The starting design is a 78-residue helical minibinder set against a LIM zinc-binding domain-containing protein from Cyclophyllidea, an order of tapeworms. All structures and binding outcomes here are computed predictions, and none comes from an experiment.

Target: MTSANMLNCTKCMQPIGSVEPVLALNKRWHPGCFVCEGCNCNLVDKNFSSNMNAPFCETCFNKSYRPNCKKCSQPIVSDQKYAVIGGKPFHATCFVCEVCQKSLYGGKYADRKGRITCLAHR

Starting design: SKEEKALKEIQKFLSDEIKKNPIYIDELKKKIEKIAKKYGFKFSFGGNKKYAKLFQKIQYQMQFIIKNGGPPPDLFKN

Predicted starting complex, target first:
């Protein structure tokens, strides 16, 4: 058995000491320091996500990594259907012909240097 | 581990799928659920909490690859 090791808290950089550490993201944390970087809510015993070794609550994580629709510039939230066309995300409702506004989601379309149309308007 | 193997296969799948045009994300999610099921993880993007940590890792990986064209550097090295 190796001797017990004192490890520093990842957030505050101080020794954890006698407090039982939170073990997350392959690091050690004081229970009061294991908080969302977006809103500071405590994450002990809660679902959380990480970005570059920083913990986030589910809400803040989704805000940070949700795509923005290239047509309307609004975020695509978790329940909305979307497609990626030419490397760019679009709501299903925003993927329409530029000329007639017909929905192109799941259907045929033409893309001429970023101009998106149905086949009738190519 | 089973989890690591699943995440690596999902990364490979996503790296190939982002080369396609268009990419329909609801179809992509269904295929990811099938990959995870192969390794014994019966989760869905619509909402069972049993695999919450795995789901969050998969969702982060998927969103990062779709947004940036490549895998997150803190999960896998080149």
């Amino acid at each position: 058995m190796t001797s017990a090791n004192m490890l520093n808290c990842t957030k505050c950089m101080q020794p954890i000491g006698s407090v039982e550490p939170v073990l997350a993201l392959n690091k050690r944390w004081h229970p009061g320091c294991f908080v969302c970087e977006g809103c500071n809510c405590n994450l002990v015993d809660k679902n959380f996500s990480s970005n570059m070794n920083a913990p986030f609550c589910e809400t803040c994580f989704n805000k940070s990594y949700r795509p923005n629709c290239k047509k309307c510039s609004q975020p695509i939230v978790s329940d909305q259907k979307y497609a990626v066309i030419g490397g760019k995300p679009f709501h299903a409702t925003c993927f329409v012909c530029e000329v007639c506004q017909k929905s192109l989601y799941g259907g045929k379309y033409a893309d001429r240097k970023g101009r998106i149309t149905c086949l009738a308007h190519r | 581990s089973k989890e690591e193997k699943a995440l690596k296969e999902i990364q490979k799948f996503l790296s190939d799928e982002i080369k396609k045009n268009p990419i329909y994300i609801d179809e992509l999610k269904k295929k990811i659920e099938k990959i995870a099921k192969k390794y014994g993880f019966k989760f869905s993007f619509g909402g069972n909490k049993k695999y919450a940590k795995l789901f969050q890792k998969i969702q982060y990986q998927m969103q990062f690859i779709i947004k940036n064209g490549g895998p997150p550097p803190d999960l896998f090295k080149n």

The binder meets the target in two places. Its loop leading into helix 2 runs beside a target strand, where binder I23 and I25 form backbone hydrogen bonds with V84 and Y82. Around this pairing, binder N21 bonds to the backbone of G86, P22 rests on Y109, and D26 bonds to Y105. Binder Y24 lies against A83, Y105 and G106 and bonds to the G106 backbone. In the second patch, on binder helix 3, Q56 meets target N47 and F48, Y60 leans on F61 and Y65, and Q63 also touches Y65.

## Mutant 1

The replacements A36L, K53N and Y60N are together predicted to stabilize the complex. Binder Y60 gives up its aromatic packing on target F61 and Y65, and the smaller asparagine finds no lasting partner. Binder N53 only grazes target N26, and position 36 stays off the interface.

The binder shifts, bringing its P22 against target I85 and its Q56 into a hydrogen bond with S50, while its Q63 leaves Y65. The benefit may come from this reseating, though no single replacement can be credited. All three are carried forward.

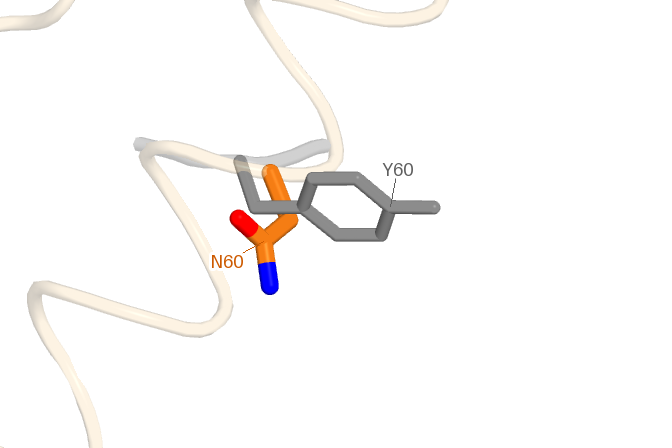
Y60N, with the old binder laid onto the new pose and no target residue near enough to draw; close-ups show old side chains in gray, new ones in orange and target residues in blue. In every panel, a dashed line is a polar contact in that particular model; the description keeps to bonds found in a majority of the models.

## Mutant 2

With I23D, P72K and N78Q, the binder is expected to be much weaker than the best design so far. The model can no longer place it reliably. Of the three positions, only 23 had a steady contact, its backbone pairing with target V84. Aspartate could make the same bond in principle, but it favors extended structure less than isoleucine does and would put a charge beside a hydrophobic side chain.

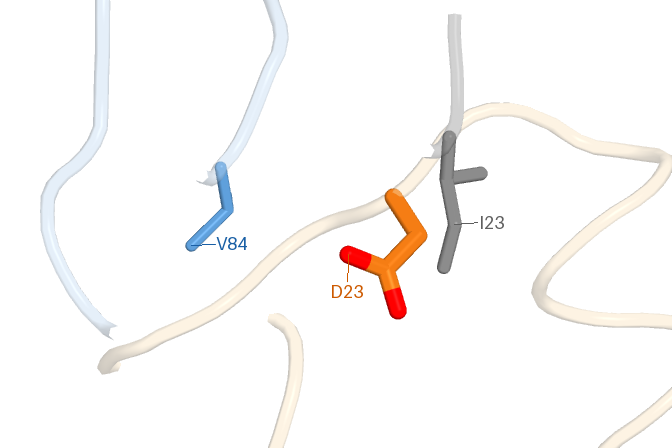
I23D beside target V84.

## Mutant 3

P22Y, L75H and F76Q make binding far less likely, by the model. Binder P22 had rested on target I85 and Y109, and the mutant has no well-defined binding mode. Tyrosine is bulkier and lacks proline's restraint on the backbone, which may disturb the loop. Binder L75 and F76 had no regular target contact, although making them polar could affect the binder's own fold.

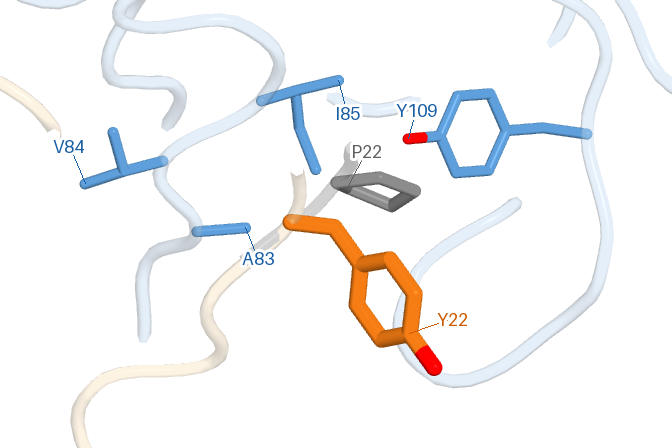
P22Y near target A83, V84, I85 and Y109.

## Mutant 4

Combining N21E, I25F and I66A is expected to hurt badly. No dependable placement remains, and each change offers a possible cause. Glutamate may not reproduce binder N21's hydrogen bond to the target G86 backbone. A phenyl ring may fit poorly where binder I25 lay against target Y82 and V84, and alanine probably falls short of V84, which binder I66 just reached.

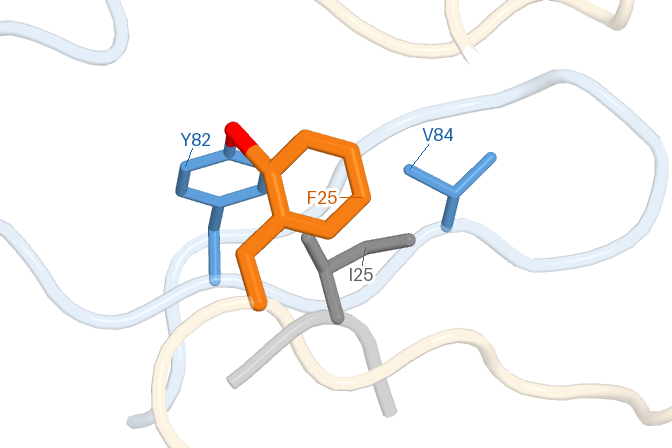
I25F next to target Y82 and V84.

## Mutant 5

I25L, P71L and P72K are predicted to destabilize the complex severely, leaving its arrangement uncertain. Neither binder proline had a steady hold on the target, whereas I25 both paired with Y82 and nestled against Y82 and V84. Leucine is similarly hydrophobic but lacks the branch near the backbone that suits isoleucine to strand-like pairing. That may matter, though losing two prolines could also loosen the binder's tail.

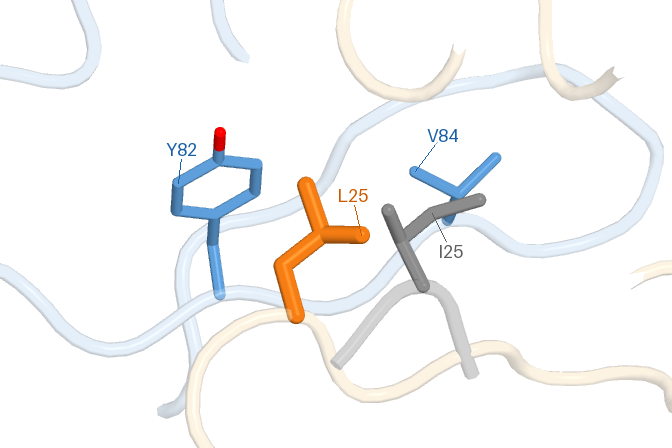
I25L with target Y82 and V84.

## Mutant 6

The mutant carrying P22G, D26N and N78F is expected to be a far weaker binder. Its position on the target is unresolved. Binder D26 had lain against target K81 and bonded to Y105, and asparagine keeps its shape but removes the negative charge beside that lysine. Glycine at binder position 22 removes the ring that touched I85 and Y109 and makes the loop more flexible. Either could be responsible, while position 78 had no stable contact to lose.

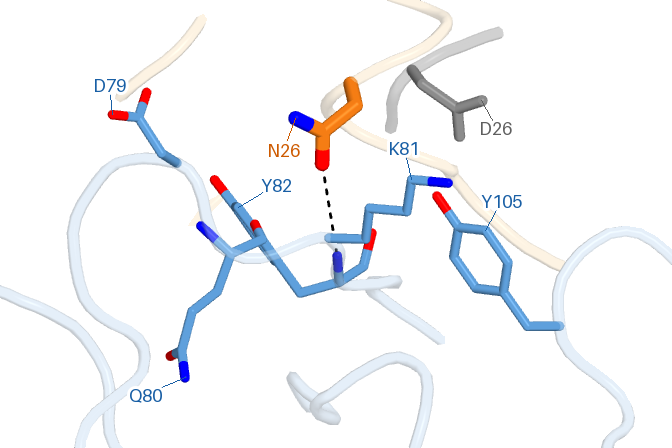
D26N among target D79, Q80, K81, Y82 and Y105.

## Mutant 7

P22V, Y24W and N78K are expected to hurt, though less than the preceding set. Again the model settles on no trustworthy complex. Valine stays nonpolar at binder position 22 but frees the backbone. Tryptophan stays aromatic at 24, yet its larger ring may not fit against target A83, Y105 and G106 or reproduce tyrosine's hydrogen bond.

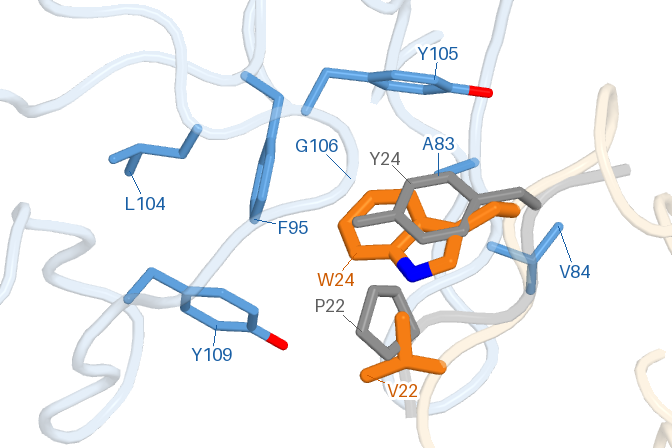
Y24W and P22V near target A83, V84, F95, L104, Y105, G106 and Y109.

## Mutant 8

By the model, Y24N, I25F and F76M leave the binder much less likely to bind. Two neighbors in the binder's paired segment change at once, and no convincing fit survives. Asparagine probably cannot cover the target surface that Y24 occupied around A83 and Y105, while phenylalanine again brings extra bulk toward Y82 and V84.

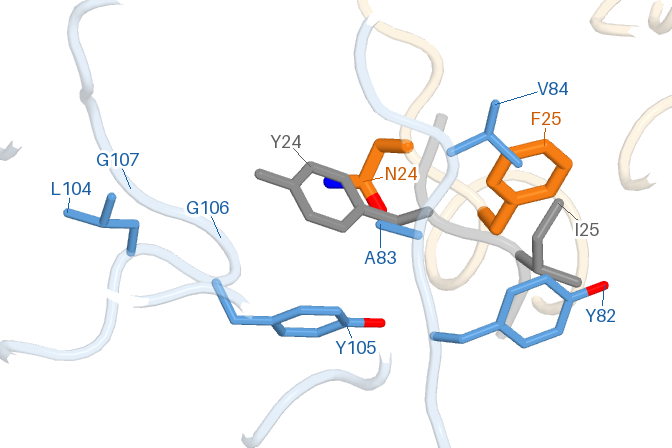
Y24N and I25F laid onto the earlier pose, with target Y82, A83, V84, L104, Y105, G106 and G107.

## Mutant 9

A large loss of stability is predicted for Y24K, L75I and N78Q. The two tail changes are conservative and lie off the interface, so binder position 24 is the likeliest reason the docking becomes uncertain. Lysine has length, but a flexible, charged chain is a poor substitute for a flat ring against target A83, Y105 and G106.

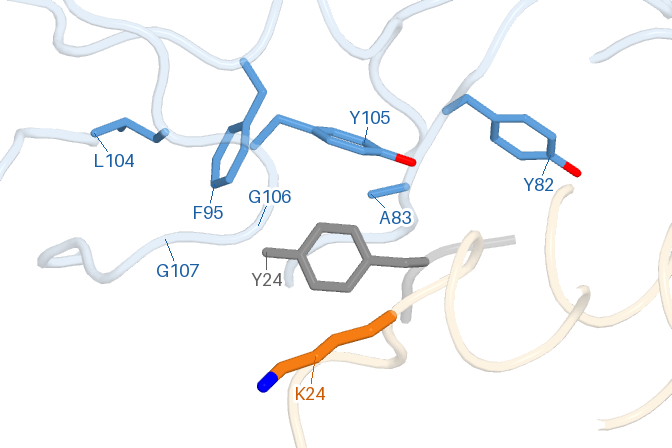
Y24K laid onto the earlier pose, with target Y82, A83, F95, L104, Y105, G106 and G107.

## Mutant 10

D26Y alone is expected to weaken binding sharply. The binder's aspartate had sat against target K81 and hydrogen-bonded to Y105, and with tyrosine there the binder has no reliable seat. Like the earlier asparagine, tyrosine is neutral, so both results fit a preference for a small acidic group, although bulk may contribute here.

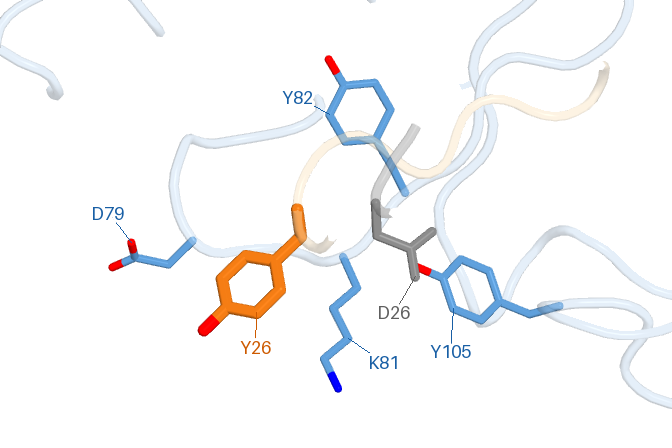
D26Y beside target D79, K81, Y82 and Y105.

## Mutant 11

The single replacement Y24F is predicted to destabilize the complex greatly. Only a hydroxyl is removed, yet the model loses confidence in how the proteins meet. Phenylalanine should still be able to lie against target A83 and Y105, which suggests that the hydroxyl supplies an important hydrogen bond, presumably the one to the G106 backbone.

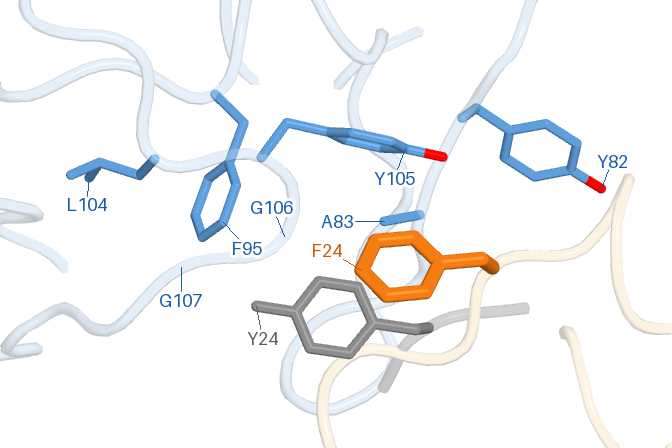
Y24F amid target Y82, A83, F95, L104, Y105, G106 and G107.

## Mutant 12

N53E, Q63Y and P71L give what is expected to be a stronger binder. Glutamate at binder position 53 rests against target N26, which the shorter asparagine only skimmed. Tyrosine at 63 trades a faint touch on target N51 for packing on M52, and leucine at 71 just reaches Y82.

As the binder repositions, its G70 backbone bonds to target Y82, its P72 settles on the same residue, and its Q56 moves its hydrogen bond from target S50 to target N53. Binder I25 loses contact with V84. Longer side chains seem to help helix 3 and the tail reach the target, though their shares cannot be separated. This becomes the best design so far.

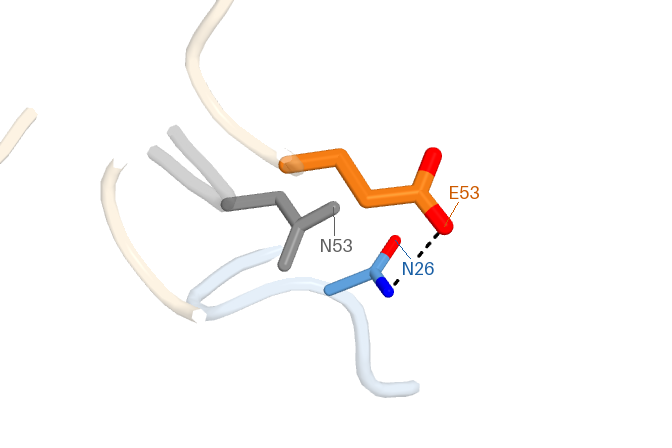
N53E next to target N26.

## Mutant 13

Binding becomes far less likely, by the model, with I23D, E53K and Y63F. The complex is no longer well defined. Aspartate again replaces the binder isoleucine that paired with and lay against target V84, making it a repeat suspect. However, the charge reversal beside target N26 and the loss of a hydroxyl near M52 could also contribute.

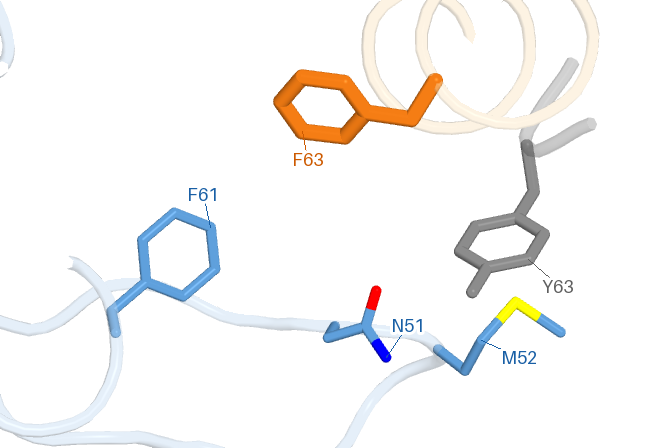
Y63F laid onto the earlier pose, with target N51, M52 and F61.

## Mutant 14

On its own, Y24Q is expected to hurt greatly. The binder again lacks a dependable position. Glutamine can form hydrogen bonds but has no ring to lay against target A83, Y105 and G106. Taken with the other replacements at 24, this suggests that the site needs tyrosine's ring and hydroxyl together.

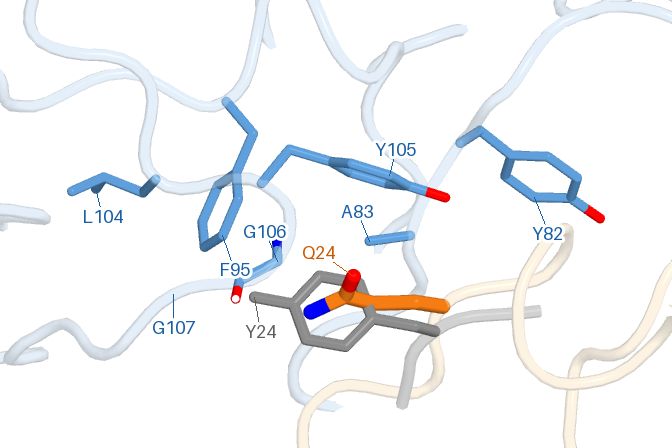
Y24Q among target Y82, A83, F95, L104, Y105, G106 and G107.

## Mutant 15

I18F is predicted to stabilize the complex. In binder helix 1, the isoleucine had no steady target contact, and the phenylalanine merely brushes V84. The larger effect seems indirect, because the binder shifts again. Its N60 now bonds to target N51 and the S50 backbone, and its Y63 moves from M52 onto F61. The hydrogen bonds from binder Q56 to target N53 and from binder G70 to target Y82 are lost. The replacement is kept.

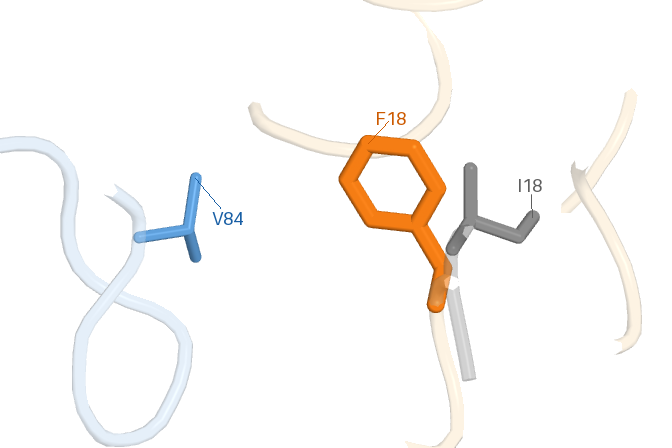
I18F near target V84.

## Mutant 16

With Q61M, I65F and G70A, the binder is expected to be weaker than the best design so far. None of these positions holds a steady target contact before or after. Binder K67 loses its packing on target P67, but the contacts do not show why, or which replacement is responsible.

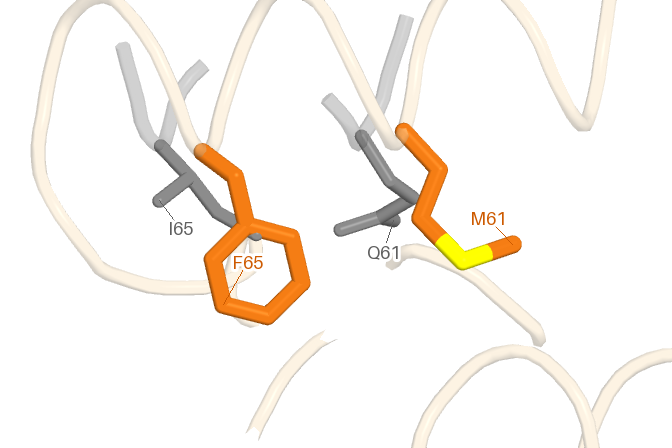
Q61M and I65F, with no target residue close enough to draw.

## What the target favors

The best design overall is mutant 15, which carries I18F, A36L, K53E, Y60N, Q63Y and P71L. It is predicted to bind far better than the starting design, with a confidently modelled interface.

Final design: SKEEKALKEIQKFLSDEFKKNPIYIDELKKKIEKILKKYGFKFSFGGNKKYAELFQKIQNQMYFIIKNGGLPPDLFKN

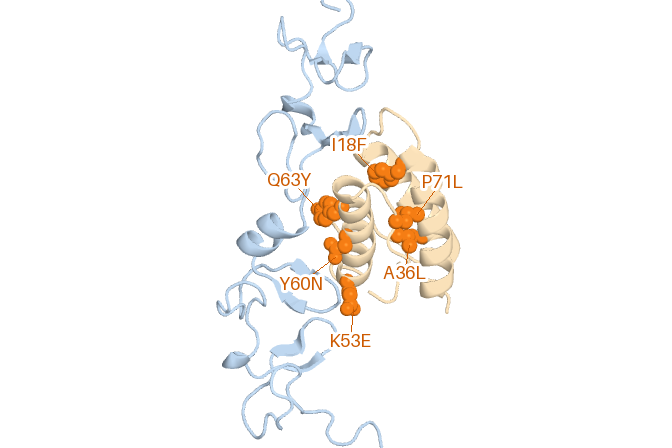
The whole final complex, with the target in pale blue, the binder in pale orange and side chains that differ from the start as orange spheres.

The predictions favor preserving binder residues 21 to 26 along the target strand. The clearest preferences are tyrosine at 24, for packing and a hydrogen bond at target G106, and aspartate at 26, beside K81. Isoleucines at 23 and 25 suit the backbone pairing with V84 and Y82. Those two, like N21 and P22, were changed only in combinations, so their individual importance is less certain.

Helix 3 is more adaptable. The favored arrangement has polar side chains at binder positions 53 and 60, bonding to target N26, S50 and N51, with binder Q56 resting on S50. Binder Y63 lies against target F61, R66 and P67 and bonds to R66. Hydrophobic binder I66 sits among target P67, Y82, V84 and P89, while binder K67 bonds to the S64 backbone and touches Y65 and P67. Phenylalanine at binder position 18 appears to support this seating.

The predictions argue against charge at binder position 23, different shapes at 25, removal of the acid at 26 and any of the tested substitutes at 24, even one as close as phenylalanine.